# Varying a helical minibinder against an ADF-H domain-containing protein

The surface covered by this binder centred on a helical stretch of an ADF-H domain-containing protein. Glycines and an alanine left parts of that stretch low and open, two methionines supplied nonpolar surface, and lysines and an arginine added positive charge. Nearby loops extended the site.

Target sequence: MSNVPIIAGTLQTDPRSGGQTKKSGVNPLPDISETWEKIRDNNNNEVDWLIAGYIGGSKTDIGVIKKGTGGLEAAAKELPDGEPIFGGCRLNKKGRFVKFYYCSENTSGMKKGRAAMHKNGVLNVMEGCDGEVKILPDMTEDDIEKIY

Starting binder, 69 residues: DPNETEAERRRRLRRELIRQKRELLELMREILRRLRGGADGATREERAELEREYRAYLRNMRERIEALQ

Computed backbone of the complex, before any changes:
């Protein structure tokens, strides 16, 4: 008898990767990696950041909810209130790539807890990042310059 | 790192998972404390579901860490 449902992420893990998105029990949708491939192309002028979040009331499906240009400062202006998000950005001046995670103060504990468990699985979809940075809605160009 | 041996890769991945587990334990302790104290109006059923998911997630992390020894 099984009293506990099998956690989908545990059945999908690949030990060689250690931190693959599917190991966390979360389902990042293909639009995240598709958009990230465009962001990684330094010659692409259509997009340099993305914000992903839970789609359609799902507790596990994460997709792109916003994307654009203008770097990390522009991305910071699009951070939602009350919903956890995961994202990535090209730092054009530095030739670097960063990933980020954000929960506003108004985000419920249920959402915070679920997102905390999913964080690294989602962020690992954004491959080739130089690191994770803290993003805040009032972030300025000066704050960004201090990152790298 | 293209020059990383398989053993070095396993040790690096293991360290990263341990770091991630510590971070999660710290964050979830505060979240669950607040929910048990009535934060956000979460029902008993909702809290139990999150705690069950959390325990299963931690069990998976421990298994992955062990597999990389």
């Amino acid at each position: 008898m099984s009293n506990v449902p099998i956690i989908a992420g545990t059945l999908q893990t690949d030990p060689r990767s250690g931190g693959q998105t599917k190991k966390s029990g979360v389902n990042p949708l293909p639009d995240i990696s598709e958009t990230w491939e465009k962001i990684r192309d330094n010659n692409n002028n259509e997009v340099d950041w993305l914000i992903a979040g839970y789609i359609g009331g799902s507790k596990t499906d994460i997709g792109v909810i916003k994307k654009g240009t203008g770097g990390l400062e522009a991305a910071a202006k699009e951070l939602p209130d009350g919903e956890p998000i995961f994202g990535g950005c090209r730092l054009n001046k530095k030739g670097r790539f960063v990933k980020f995670y954000y929960c506003s103060e108004n985000t419920s504990g249920m959402k915070k807890g679920r997102a905390a468990m999913h964080k690294n699985g989602v962020l690992n979809v954004m491959e080739g990042c130089d690191g994770e940075v803290k993003i805040l809605p009032d972030m300025t160009e000066d704050d960004i310059e201090k990152i790298y | 790192d293209p020059n990383e041996t398989e053993a070095e890769r396993r040790r690096r991945l293991r360290r990263e998972l341990i770091r991630q587990k510590r971070e999660l334990l710290e964050l979830m302790r505060e979240i669950l404390r607040r929910l048990r104290g009535g934060a956000d109006g979460a029902t008993r059923e909702e809290r139990a579901e999150l705690e069950r998911e959390y325990r299963a997630y931690l069990r998976n992390m421990r298994e992955r860490i062990e597999a990389l020894q």

The binder's first helix lay along target G109, G113, A116 and N120, its second faced target M110, R114 and M117, and the connecting loop met target S108. Each variant was compared with the parent sequence, meaning the best design at that point. All structures and all gains, losses and neutral results were computed, not measured.

## 1. E49H

With E49H, predicted affinity decreased sharply. The glutamate had formed a salt bridge with target K59, whereas the histidine only grazed target R114. The binder also shifted, bringing its E23 near the like-charged target E132. Removing an acidic group beside a basic patch probably contributed, as may the new repulsion.

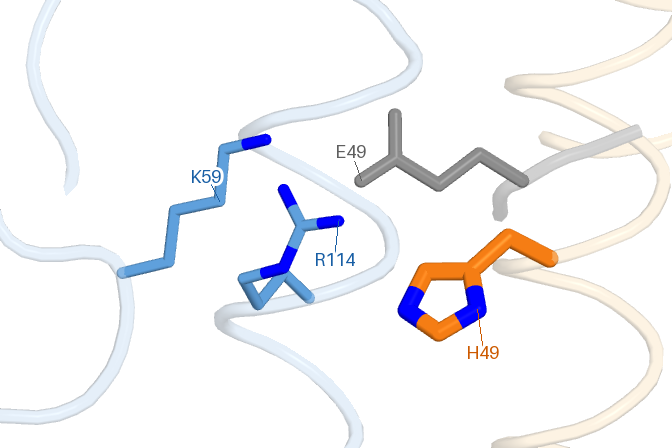
E49H beside target K59 and R114, with the old side chain in gray, the new one in orange and target residues in blue. Each close-up shows one of several predicted models, with close polar atoms joined by dashes; only those that persist from model to model count as bonds in the text.

## 2. L13E

The L13E variant scored about level with the parent sequence and was not kept. Leucine had rested against target S17, while glutamate found no lasting partner. Binder N60 gained a contact with target K23. The leucine's contact therefore seemed dispensable.

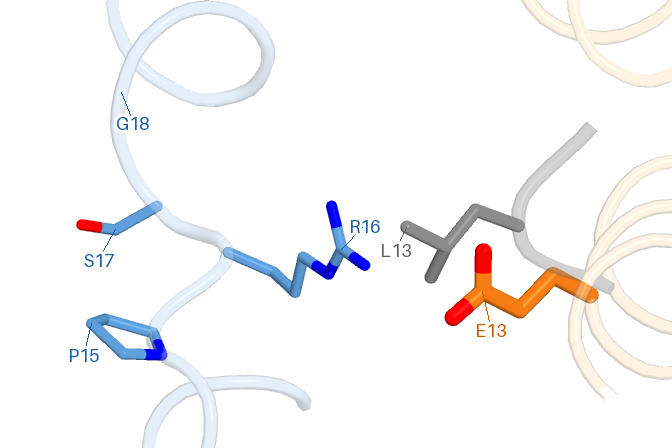
L13E shown with target P15, R16, S17 and G18.

## 3. R59F

R59F left predicted affinity essentially unchanged, and the parent sequence stood. Although the binder moved, neither side chain touched the target consistently, which may explain why such different chemistry was tolerated.

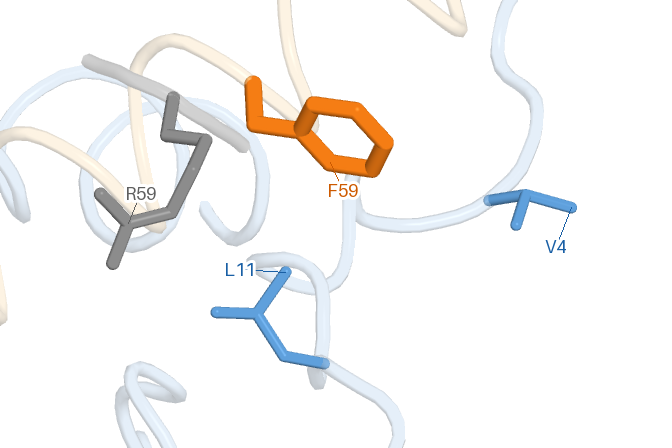
R59F shown with target V4 and L11.

## 4. E53D

After E53D, the modelled interface neither improved nor deteriorated appreciably, so glutamate stayed. The shorter aspartate lost contact with target M117 but preserved the salt bridge to target R114, which binder E49 also reached in the adjusted pose. Charge appeared to matter more here than length.

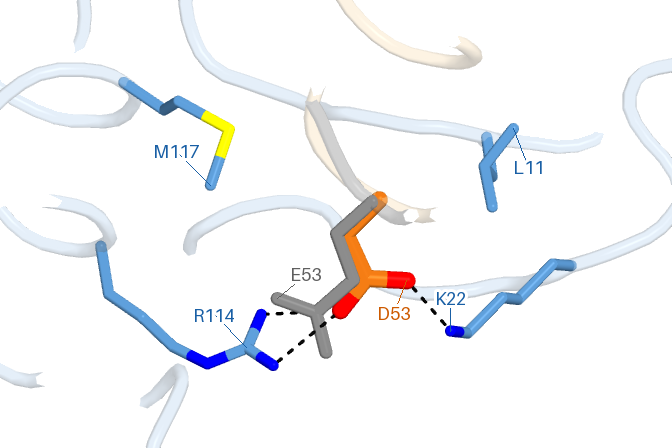
E53D with target L11, K22, R114 and M117, the old binder superimposed on the new pose.

## 5. D40L and R52F

Together, D40L and R52F scored far below the parent sequence. Binder D40 had sat against target S108 and hydrogen-bonded to the backbone of target G109, while binder R52 had no stable contact. The variant could not be placed reliably. A leucine side chain cannot make that hydrogen bond, so D40L was the likelier cause, though this pair did not separate the two effects.

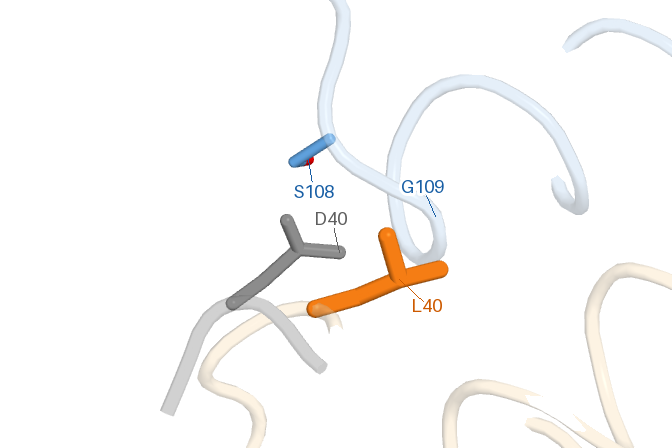
D40L with target S108 and G109, the variant superimposed on the earlier pose.

## 6. M28R and N60K

The modelled interface deteriorated with M28R and N60K. Binder M28 had covered target G113, but arginine made no persistent contact. As the binder moved, it lost the salt bridge from its E23 to target K119 and some packing against target A116 and G109.

New hydrogen bonds, from binder K60 and Y54 to the backbones of target T21 and G113 respectively, did not make up the difference. A charged group may fit poorly over exposed glycine, but neither mutation was tested alone.

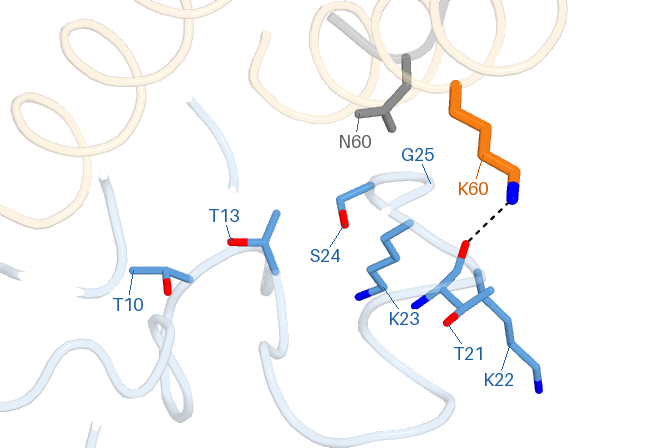
N60K shown with target T21, K22, K23 and neighbouring residues.

## 7. Q20T and E46F

Combining Q20T with E46F decreased predicted affinity greatly. Binder Q20 had lain against target N120, and binder E46 against target M110. No dependable pose emerged to show the new contacts. Threonine's shorter reach, phenylalanine's bulk or the loss of negative charge could each have contributed.

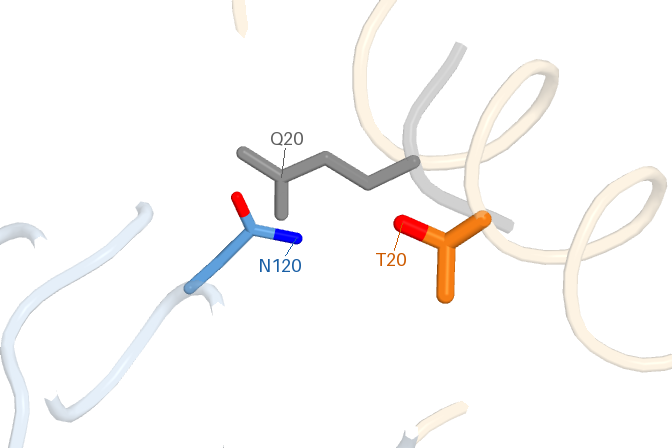
Q20T with target N120, the variant superimposed on the earlier pose.

## 8. M28Y and E53Q

The variant carrying M28Y and E53Q scored far below the parent sequence. Its placement was too uncertain to assign contacts. A rigid ring replaced the flexible methionine that had met target G113, and a neutral amide replaced the acid that had paired with target R114. Crowding, loss of charge or both were plausible causes.

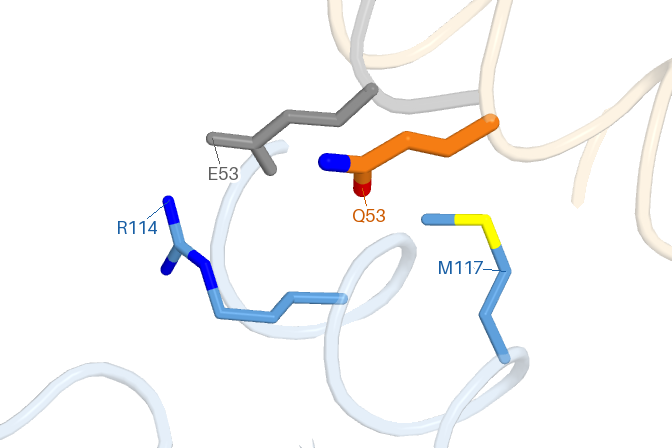
E53Q shown with target R114 and M117.

## 9. R9Y and R52W

Predicted affinity held roughly steady with R9Y and R52W, and neither was retained. Tyrosine settled against target R16, which arginine had only brushed, while binder position 52 still had no regular partner. The salt bridge between binder E49 and target K59 disappeared, suggesting that its loss alone did not account for the result with E49H.

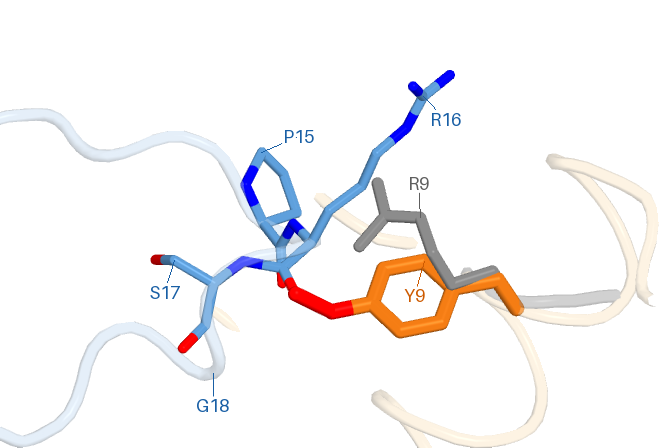
R9Y shown with target P15, R16, S17 and G18.

## 10. Y54M

Y54M made the modelled interface deteriorate severely. Tyrosine had packed against target M117, and with methionine in its place the binder had no well-defined position. An aromatic ring offers a broad, rigid face to a methionine partner, and a flexible chain probably could not give the same support.

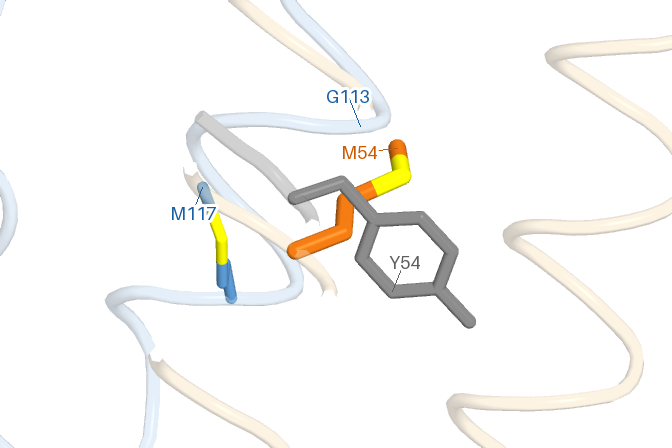
Y54M shown with target G113 and M117.

## 11. R64Q

The R64Q variant scored on a par with the parent sequence and was set aside. Arginine's hydrogen bond to the backbone of target G18 gave way to glutamine packing against target V4 as the binder shifted. That hydrogen bond appeared replaceable.

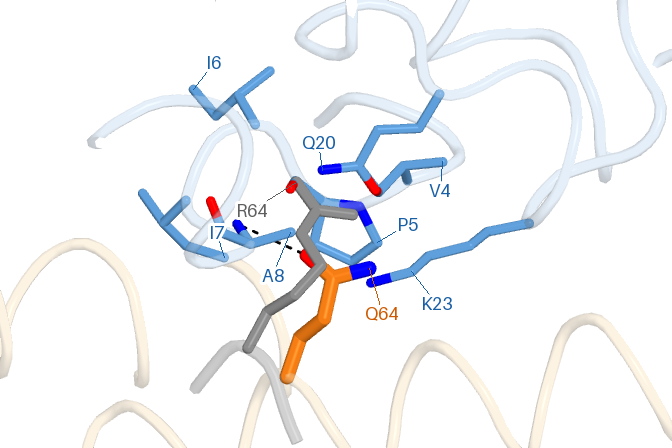
R64Q shown with target V4 through A8, Q20 and K23.

## 12. R52E

R52E had little effect on predicted affinity, so arginine remained. The pose changed, but neither residue engaged the target steadily. Tolerance of glutamate here, and of tryptophan in variant 9, strengthened the inference that D40L had caused the loss in variant 5.

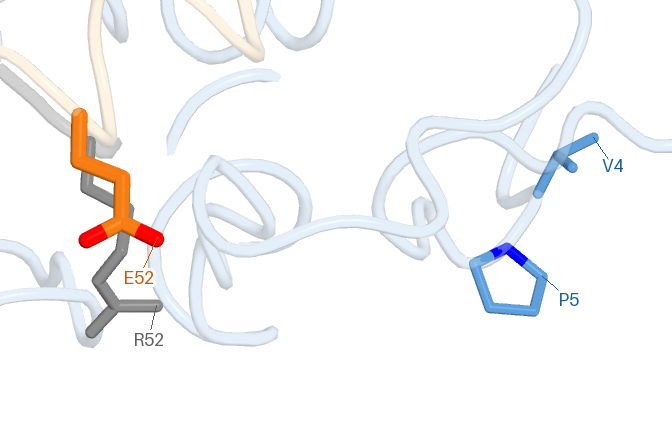
R52E shown with target V4 and P5.

## 13. L27Q and R47I

With L27Q and R47I, predicted affinity increased, and both mutations entered the parent sequence. In the shifted pose, glutamine only skimmed target A116, where leucine had packed, and isoleucine lost the faint contact that arginine had made with target M110. These reduced contacts did not explain the gain, and neither mutation could be credited individually.

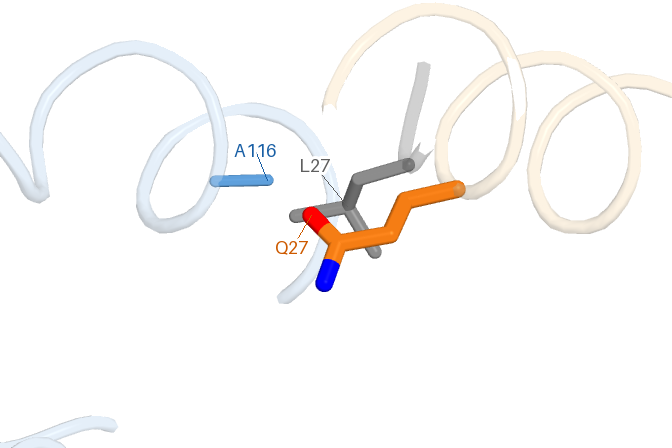
L27Q shown with target A116.

## 14. L24V

L24V improved the modelled interface and was carried forward. Leucine had touched target A116 and M117, whereas valine touched only M117. The binder resettled so that its N60 met target K23, while its E53 stopped packing against target M117 and its Y57 lost a hydrogen bond to that residue's backbone. The smaller nonpolar side chain may have allowed a better overall seating.

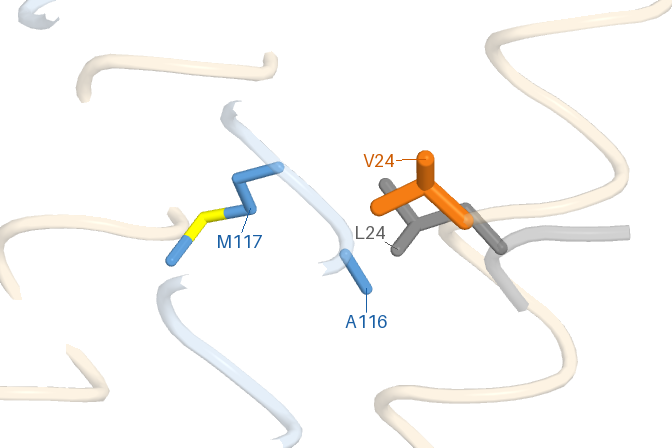
L24V shown with target A116 and M117.

## 15. I31T

The I31T variant scored below the parent sequence. Isoleucine had spanned target G109 and K112, but threonine reached only G109. The binder moved, adding contacts from its Q27 to target A116 and its M28 to target M117. These apparently could not replace isoleucine's larger nonpolar surface, which is well suited to lie along a lysine's hydrocarbon stem.

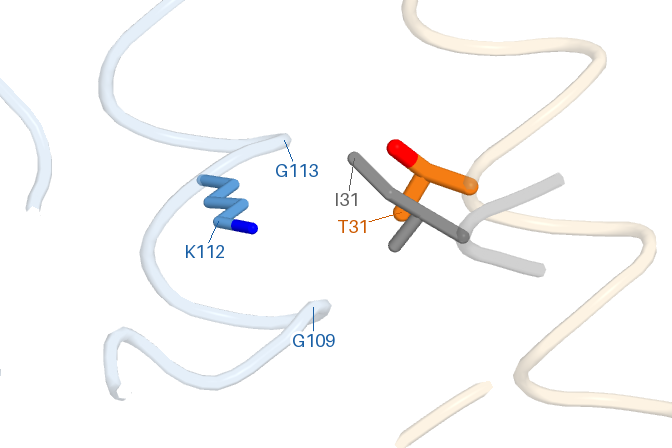
I31T shown with target G109, K112 and G113.

## 16. D40Y

D40Y decreased predicted affinity. Tyrosine lay against target S108 and G109 but lacked aspartate's hydrogen bond to the G109 backbone, and binder N60 lost contact with target K23. Read alongside variant 5, this suggested that a small hydrogen-bond acceptor suited the start of the target helix better than a bulkier, less polar group.

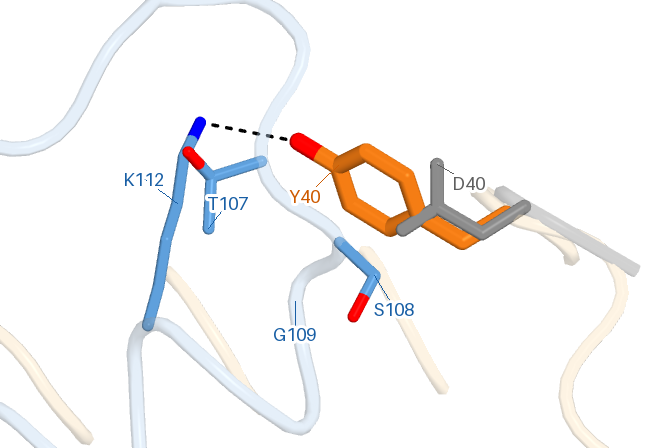
D40Y shown with target T107, S108, G109 and K112.

## The resulting design

Variant 14 was the best overall. It carried L24V, L27Q and R47I, scored far above the starting binder and had a confidently predicted interface.

Final sequence: DPNETEAERRRRLRRELIRQKREVLEQMREILRRLRGGADGATREEIAELEREYRAYLRNMRERIEALQ

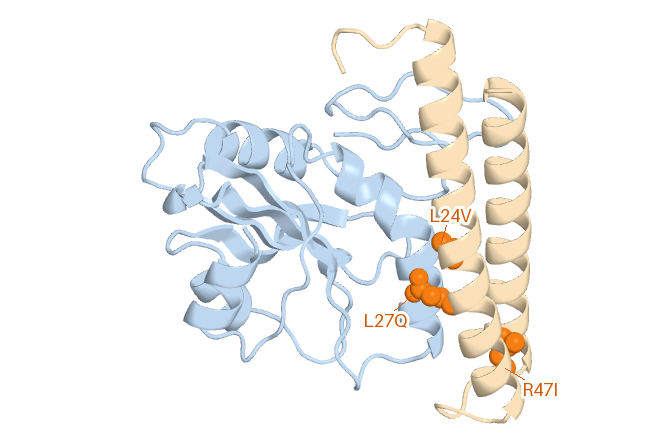
The final complex, with the target in pale blue, the binder in pale orange and side chains that differ from the start as orange spheres.

## What the target favored

The predictions favored a largely nonpolar binder face over the target's glycines and methionines. On the first helix, compact V24 met target M117, flexible M28 covered target G113, I31 spanned target G109 and K112, and L35 met target G109 and M110. On the second, E46 and L50 lay against target M110, and aromatic Y54 and Y57 against target M117. Single mutations supported valine at binder position 24, isoleucine at 31 and tyrosine at 54, whereas L35, L50 and Y57 were never varied.

Around this core, the predictions favored polar partners. Binder D40 accepted a backbone hydrogen bond from target G109, acidic E49 and E53 paired with target K59 and R114, and binder Q20 and N60 touched target N120 and K23. Binder positions 9, 13, 52, 59 and 64 tolerated substitutions without benefit, as did 53 when it stayed acidic.

The binder changes to avoid, according to the predictions, were methionine in place of the ring at 54, histidine in place of the acid at 49, a smaller polar residue at 31 and a bulky replacement at 40. Charged or aromatic residues at 28, a neutral residue at 53, and Q20T with E46F also warranted caution, although that evidence came only from paired mutations.